# Mutating a minibinder against an SDR family oxidoreductase

The target is an SDR family oxidoreductase from Enterobacterales, or possibly one domain of it.

Target sequence: MYGASKLAGEIAAAEACPKHIILRTAWVFGAHGGNFVKTMIRLAQDRTELNVVGDQFGGPTYAGDIAEALLLIAGKVCDKNFSAWGVYHFTGAPYINWAGFAEQIMQRAYVCGITSHLTKINPIPSSDYPTPAKRPANSMLNCDKIHEIFGIVPSDWQAALNDIVSYAAKE

Starting binder: QYDLDDPEDRRRLAREFQRFVEELADLVPPQGVPDDDDEEEKERRRKAWEANGGSAEFPIDLPDDVAEGVFIITLEGLVGSSQ

Modelled complex:
């Protein structure tokens, strides 16, 4: 039984809890589950070009780096003098737009041999791709606090992409 | 049930954190890719995004010597522009 665990739908109740750590992140990718990296590799299997949004920016964030950040924070909260409860932002660096991120994925997939061709990425404005929910034009979260308080540096997403094969596997 | 001074327990916890984060990210509506034809999957993710509010408490009990805090992860795509 998980003693302090709560379902995501209980966030309002959890926000009333004075001792909490909220880690806000964005553009998450990893080997399991669906994400942008796996989608790009899947589509590249049978397409020679793709249109990808080029005016939305963020820091791709590797799930393994989020896990390490959480582990470090869990260790710090053990200290009886710990008082830095609250909200933190954690993302990868350098910042990039979706189209640029797609190009980084396609190059690695082609060089590694996962795809038989280098898929061309055509950047398009987000206005050509309306969605049911508004999407932020800028997901470049300010990570100064997590660095100042915990010494945590941004996710090195380029290093995580070098193991490109891990994102080609089915769920 | 984890001892954070034990390297093997730290590795196990890291793997569980990573898997949880990856599963949570699977709920994010597709972003940046207008040419993805999987409309049924897009609808599934949109409904999950609305139902979960873009965040989740980590479901695994922390070690006994960790402060009785609450870890909540929010993904921008799941919280988005809803404020």
């Amino acid at each position: 039984m998980y003693g302090a665990s709560k379902l995501a739908g209980e966030i309002a109740a959890a926000e009333a809890c004075p001792k909490h750590i909220i880690l806000r992140t964005a553009w998450v990718f990893g080997a399991h589950g669906g994400n942008f990296v796996k989608t790009m590799i899947r589509l590249a299997q049978d397409r020679t070009e793709l249109n990808v949004v080029g005016d939305q920016f963020g820091g791709p964030t590797y799930a393994g780096d989020i896990a390490e950040a959480l582990l470090l924070i869990a260790g710090k909260v053990c200290d009886k003098n710990f008082s830095a409860w609250g909200v933190y932002h954690f993302t990868g660096a350098p910042y990039i737009n979706w189209a640029g991120f797609a190009e980084q994925i396609m190059q690695r997939a082609y060089v590694c041999g996962i795809t038989s061709h280098l898929t061309k990425i055509n950047p398009i404005p987000s206005s050509d791709y309306p969605t049911p929910a508004k999407r932020p034009a800028n997901s470049m979260l300010n990570c100064d606090k997590i660095h100042e308080i915990f010494g945590i540096v941004p996710s090195d997403w380029q290093a995580a992409l070098n193991d490109i094969v891990s994102y080609a596997a089915k769920e | 049930q984890y001892d954070l001074d034990d390297p093997e327990d730290r590795r196990r916890l890291a793997r569980e954190f990573q898997r949880f984060v990856e599963e949570l990210a699977d709920l994010v509506p597709p972003q940046g890719v207008p040419d993805d034809d999987d409309e049924e999957e897009k609808e599934r993710r949109r409904k999950a995004w609305e139902a979960n509010g873009g965040s989740a408490e980590f479901p695994i009990d922390l070690p006994d010597d960790v402060a009785e805090g609450v870890f909540i992860i929010t993904l921008e795509g799941l919280v988005g522009s809803s404020q």

All structures and binding effects described here come from a model's predictions, and none is an experimental measurement.

## The first helix, the pairing strand and nearby loops

The first design carries F58Y, at a binder loop phenylalanine with no lasting target contact. The mutation is predicted to be tolerated, with no gain. Tyr58 makes no steady contact either, so its hydroxyl probably adds little. The starting binder remains the parent sequence.

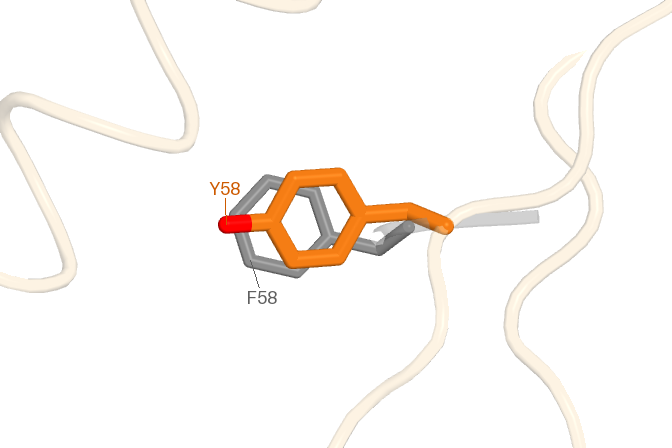
F58Y, with no target residue near enough to draw; close-ups show the old side chain in gray, the new in orange and target residues in blue. Here and below, any dashes link polar atoms that lie close in one sampled model; the description keeps to bonds found in a majority of the models.

Next come A14R, G69A and I72L together. In the binder, helical Ala14 grazes target Ala67, Glu68 and Leu71, and loop Gly69 grazes target Lys19 and Trp85. Binder Ile72 pairs its backbone with target Ile21 and Leu23 and rests on Ile22. This design outperforms in silico and becomes the parent sequence. Arg14 forms a salt bridge with target Glu68 and a hydrogen bond to the Gly64 backbone, Ala69 settles against target Lys19 and Trp85, and Leu72 additionally reaches target Ala13. Fuller packing may explain the gain, but no single mutation can be credited.

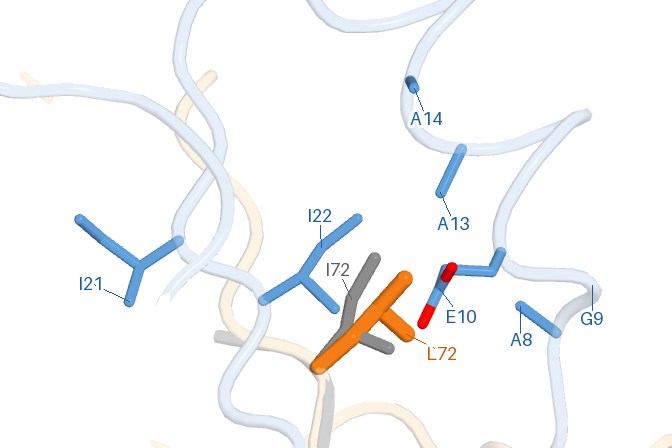
I72L beside target Glu10, Ala13, Ile21 and Ile22.

G77S replaces a binder loop glycine that only brushes target Arg135. By the model, binding is about as likely as before. Ser77 finds no steady partner, suggesting little role at the interface, and is not kept.

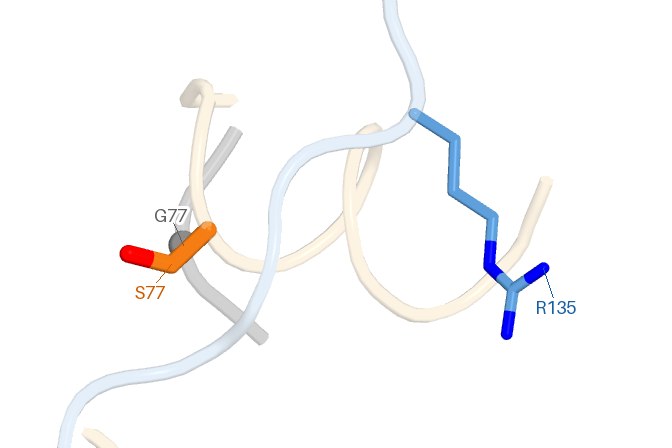
G77S near target Arg135.

In the binder's first helix, E22T alters a glutamate that lies against target Gly30, His32 and Ala63 and hydrogen-bonds to the Ala31 backbone. The design is expected to be a weaker binder and is set aside. Thr22 touches only target His32. The short, branched side chain probably cannot reach the backbone that glutamate engages.

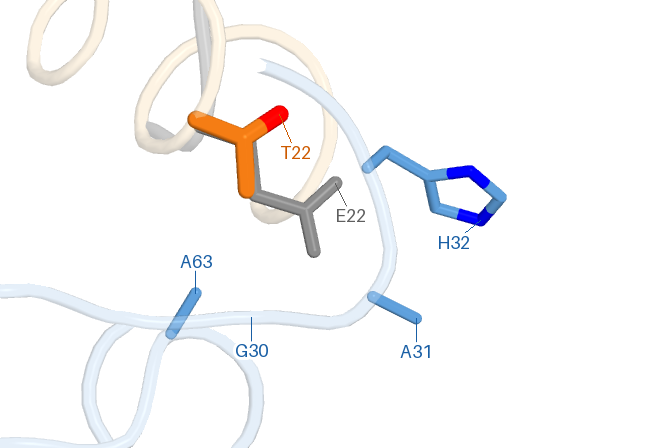
E22T with target Gly30, Ala31, His32 and Ala63.

D36N removes the charge from a binder loop aspartate that forms a salt bridge with target Arg42. The model finds it roughly neutral, and the parent sequence stays. Asn36 hardly meets that arginine, so the bridge seems to contribute little, perhaps because water competes for it.

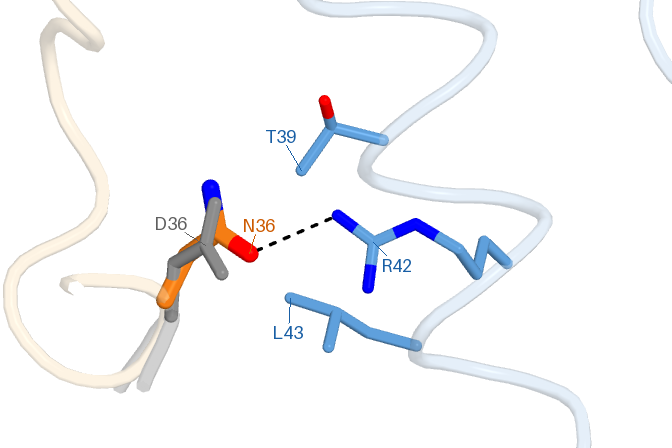
D36N with target Thr39, Arg42 and Leu43.

R14L replaces the binder arginine that bonds to target Gly64 and Glu68 and leans on Leu71. This is predicted to be tolerated, without displacing the parent sequence. Leu14 gives up the polar bonds but lies against target Ala67, Glu68 and Leu71. Nonpolar packing can apparently substitute for the salt bridge.

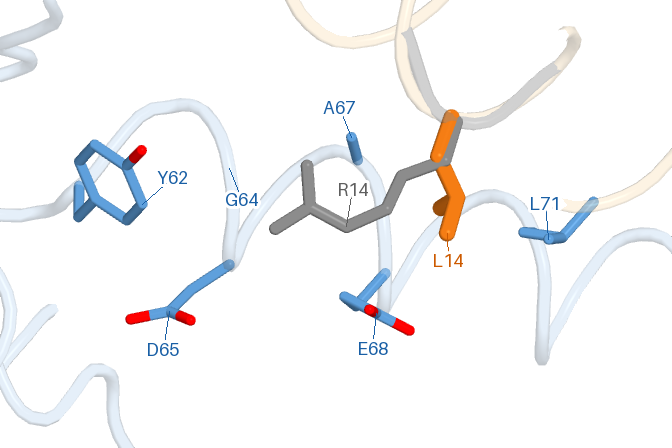
R14L with target Gly64, Ala67, Glu68 and Leu71.

On the binder's pairing strand, F71L changes a phenylalanine nestled against target Ile21, Ile73, Ala74 and Val77. The mutation is predicted to be advantageous and joins the parent sequence. Leu71 retains these partners except Ile73. Elsewhere, binder Phe20 now meets target Leu70, and the binder's Pro30 backbone bonds to target Arg135. The smaller side chain may let its neighbors seat more closely.

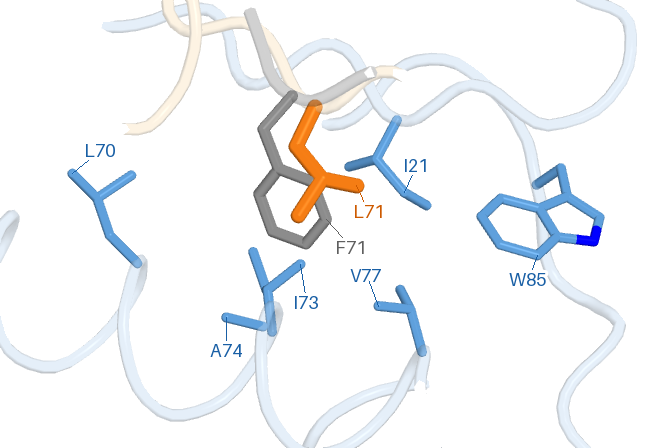
F71L among target Ile21, Leu70, Ile73, Ala74 and Val77.

The following design combines two reversions, L71F and L72I, with E76P. Binder Leu71 touches target Ile21, Ala74 and Val77, while binder Leu72 pairs with the target strand and touches Ile22. Just past the strand, binder Glu76 bonds to the target's Thr25 backbone and Ser139 and touches Ala26. The combination underperforms in silico and is dropped. Phe71 moves toward target Leu70 and Ile73, Ile72 stays paired, and Pro76 keeps only target Ala26. Proline lacks a backbone NH and a polar side chain, a plausible cost, though the reversions may contribute too.

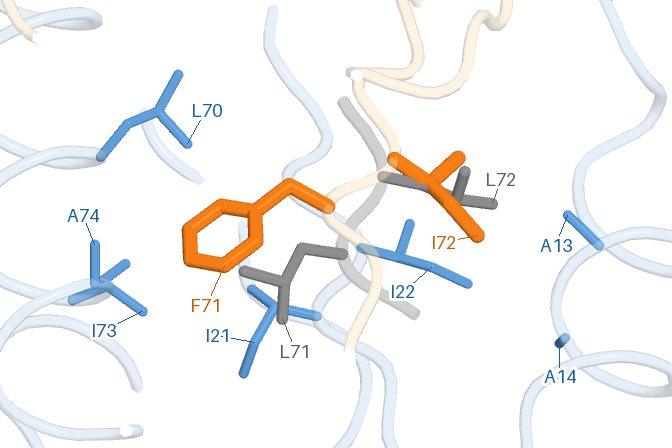
L72I and L71F with target Ala13, Ile21, Ile22, Leu70, Ile73 and Ala74.

## Charged and peripheral positions

L4P, D37K and E57L arrive together. Binder Leu4 skims target Leu71 and Gly75, binder Asp37 forms a salt bridge with target Arg47 in the current parent sequence, and binder Glu57 has no regular partner. The model rates this design less likely to bind, so it is not kept. Pro4 touches target Cys78, Leu57 remains unengaged, and Lys37 puts a positive charge near target Arg47. Repulsion is a reasonable suspect, but it is not tested alone.

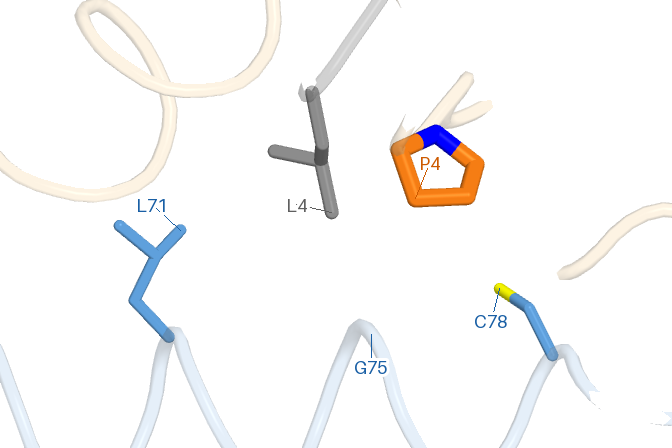
L4P near target Leu71, Gly75 and Cys78.

R10K swaps a binder helix arginine that bridges to target Glu68 and rests on Leu71. Predicted binding is essentially unchanged, and the parent sequence stands. Lys10 keeps the packing without the salt bridge, which again suggests that an individual bridge is dispensable.

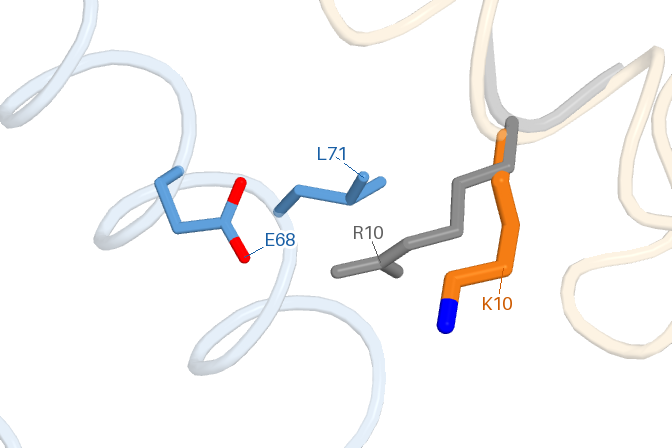
R10K with target Glu68 and Leu71.

E76K reverses the charge of the binder glutamate that engages target Thr25, Ala26 and Ser139. The design is expected to be a much weaker binder and is discarded. Lys76 holds only the backbone bond to target Thr25, and the binder shifts position. Lysine's amine cannot accept a hydrogen bond as a carboxylate does, so losing the link to target Ser139 may matter, as it may with proline.

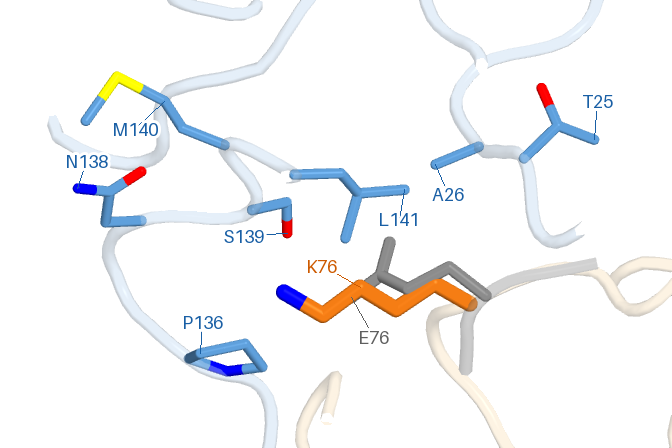
E76K with target Thr25, Ala26, Pro136 and Ser139.

Near the end of the binder's first helix, D26W replaces an aspartate that sits on target Gly33 and hydrogen-bonds to the Gly34 backbone. It is predicted to be severely damaging and is not retained. Trp26 merely leans on target Gly34, and the binder is displaced. This glycine-rich loop probably suits a small acceptor better than a bulky ring.

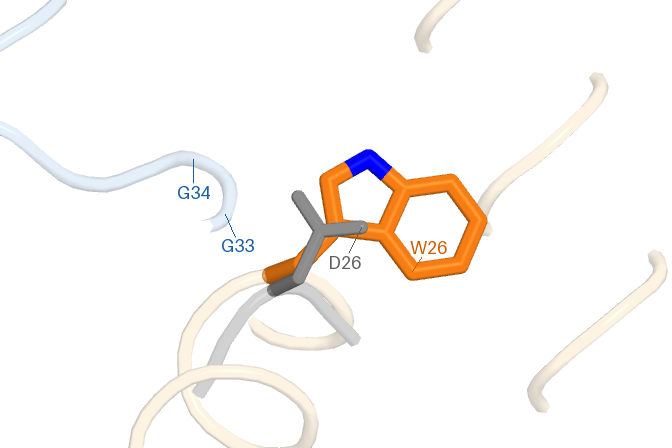
D26W against target Gly33 and Gly34.

## Hydrophobic contacts across the interface

Another design carries R14N, F58Q and L72S. Binder Arg14 engages target Gly64, Ala67 and Glu68, binder Phe58 now rests on target Leu70 and Ile73, and binder Leu72 pairs with target Ile21 and Leu23 while covering Ile22. It underperforms by a wide margin in silico and is dropped. In a shifted pose, Asn14 hydrogen-bonds to target Glu68, Gln58 loses contact, and Ser72 trades strand pairing for a bond to target Glu10. Removing so much nonpolar surface is a likely cause, though the mutations cannot be separated.

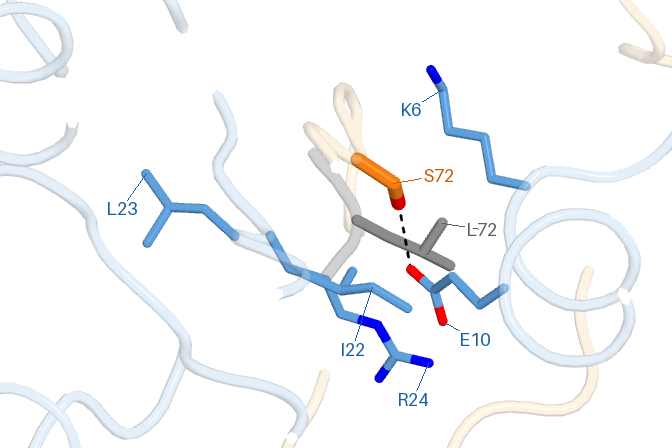
L72S, with the old binder overlaid on the new pose, near target Lys6, Glu10, Ile22, Leu23 and Arg24.

F20V, V33F and L72I are then combined. Binder Phe20 touches target Leu70, binder Val33 lies on target Phe36 and Met40, and binder Leu72 sits in the paired strand by target Ile22. By the model, this design is less likely to bind, and the parent sequence is retained. The pose moves, and Val20 loses the target. Phe33 exchanges target Phe36 for Leu43 and gains a backbone bond to target Tyr129, while Ile72 preserves the strand contacts. Lost reach at position 20 or crowding at 33 could be responsible.

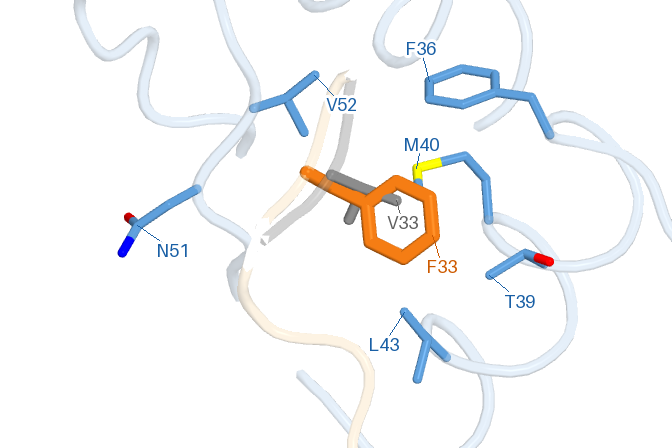
V33F with target Phe36, Thr39, Met40 and Leu43.

F20L changes only the binder helix phenylalanine that meets target Leu70. The mutation is predicted to be highly damaging and is rejected. Like valine, Leu20 has no stable target contact, and binder Arg14 also slips off target Gly64 and Ala67. The ring may help position the helix, since the lost contact alone hardly explains so large an effect.

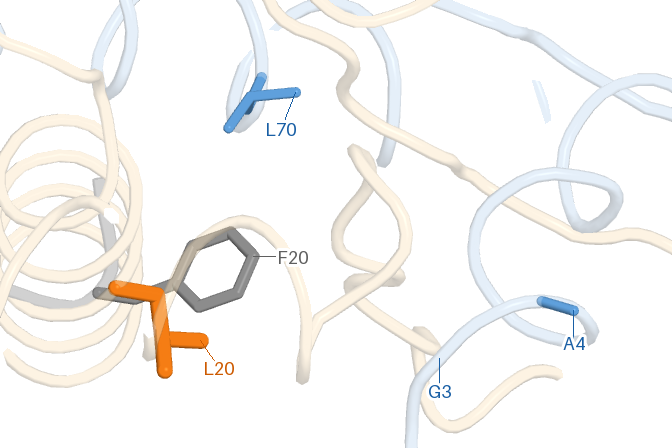
F20L with target Gly3, Ala4 and Leu70.

P34A replaces a binder loop proline lying against target Ile124 and Tyr129. The design performs on a par with the parent sequence in silico and is not adopted. Ala34 loses target Ile124 but still touches Tyr129, and its backbone bonds to target Asn51 and Tyr129. These bonds may offset the reduced packing.

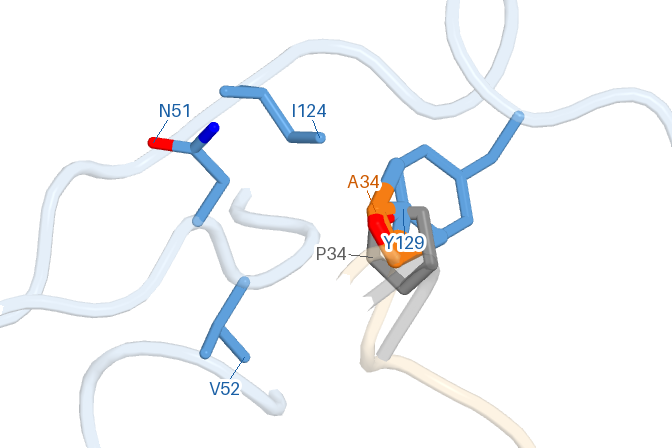
P34A with target Asn51, Val52, Ile124 and Tyr129.

## What the predictions favor

The best design carries A14R, G69A, F71L and I72L. It is expected to be a much stronger binder than the starting sequence, and its interface is modelled with confidence.

Final binder: QYDLDDPEDRRRLRREFQRFVEELADLVPPQGVPDDDDEEEKERRRKAWEANGGSAEFPIDLPDDVAEAVLLITLEGLVGSSQ

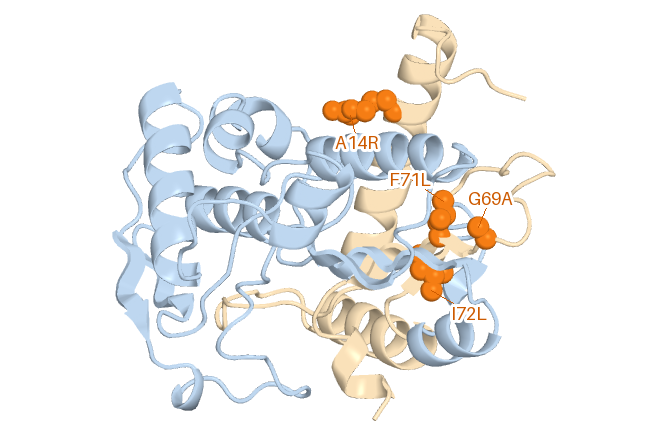
The final complex, with the target in pale blue, the binder in pale orange and the mutated side chains as orange spheres.

The predictions favor a binder strand, spanning residues 70 to 76, that pairs with target Lys19 through Thr25. Leucine is preferred to phenylalanine at binder position 71, a nonpolar residue at 72 accompanies intact pairing, and Glu76 supplies an acceptor for target Ser139.

In the binder's first helix, the model favors aromatic Phe20 against target Leu70, with Glu22 and Asp26 bonding to the backbone of the target loop from Gly30 to Gly34. Binder position 14 accepts arginine or leucine. Conservative changes at 10, 36 and 58, alanine at 34 and serine at 77 make little predicted difference.

The model disfavors smaller side chains at binder position 20, threonine at 22, tryptophan at 26 and lysine at 76. Proline at 76, a positive charge facing target Arg47, phenylalanine at 33 and polar replacements at 58 and 72 also look unfavorable, though each appears only alongside other mutations.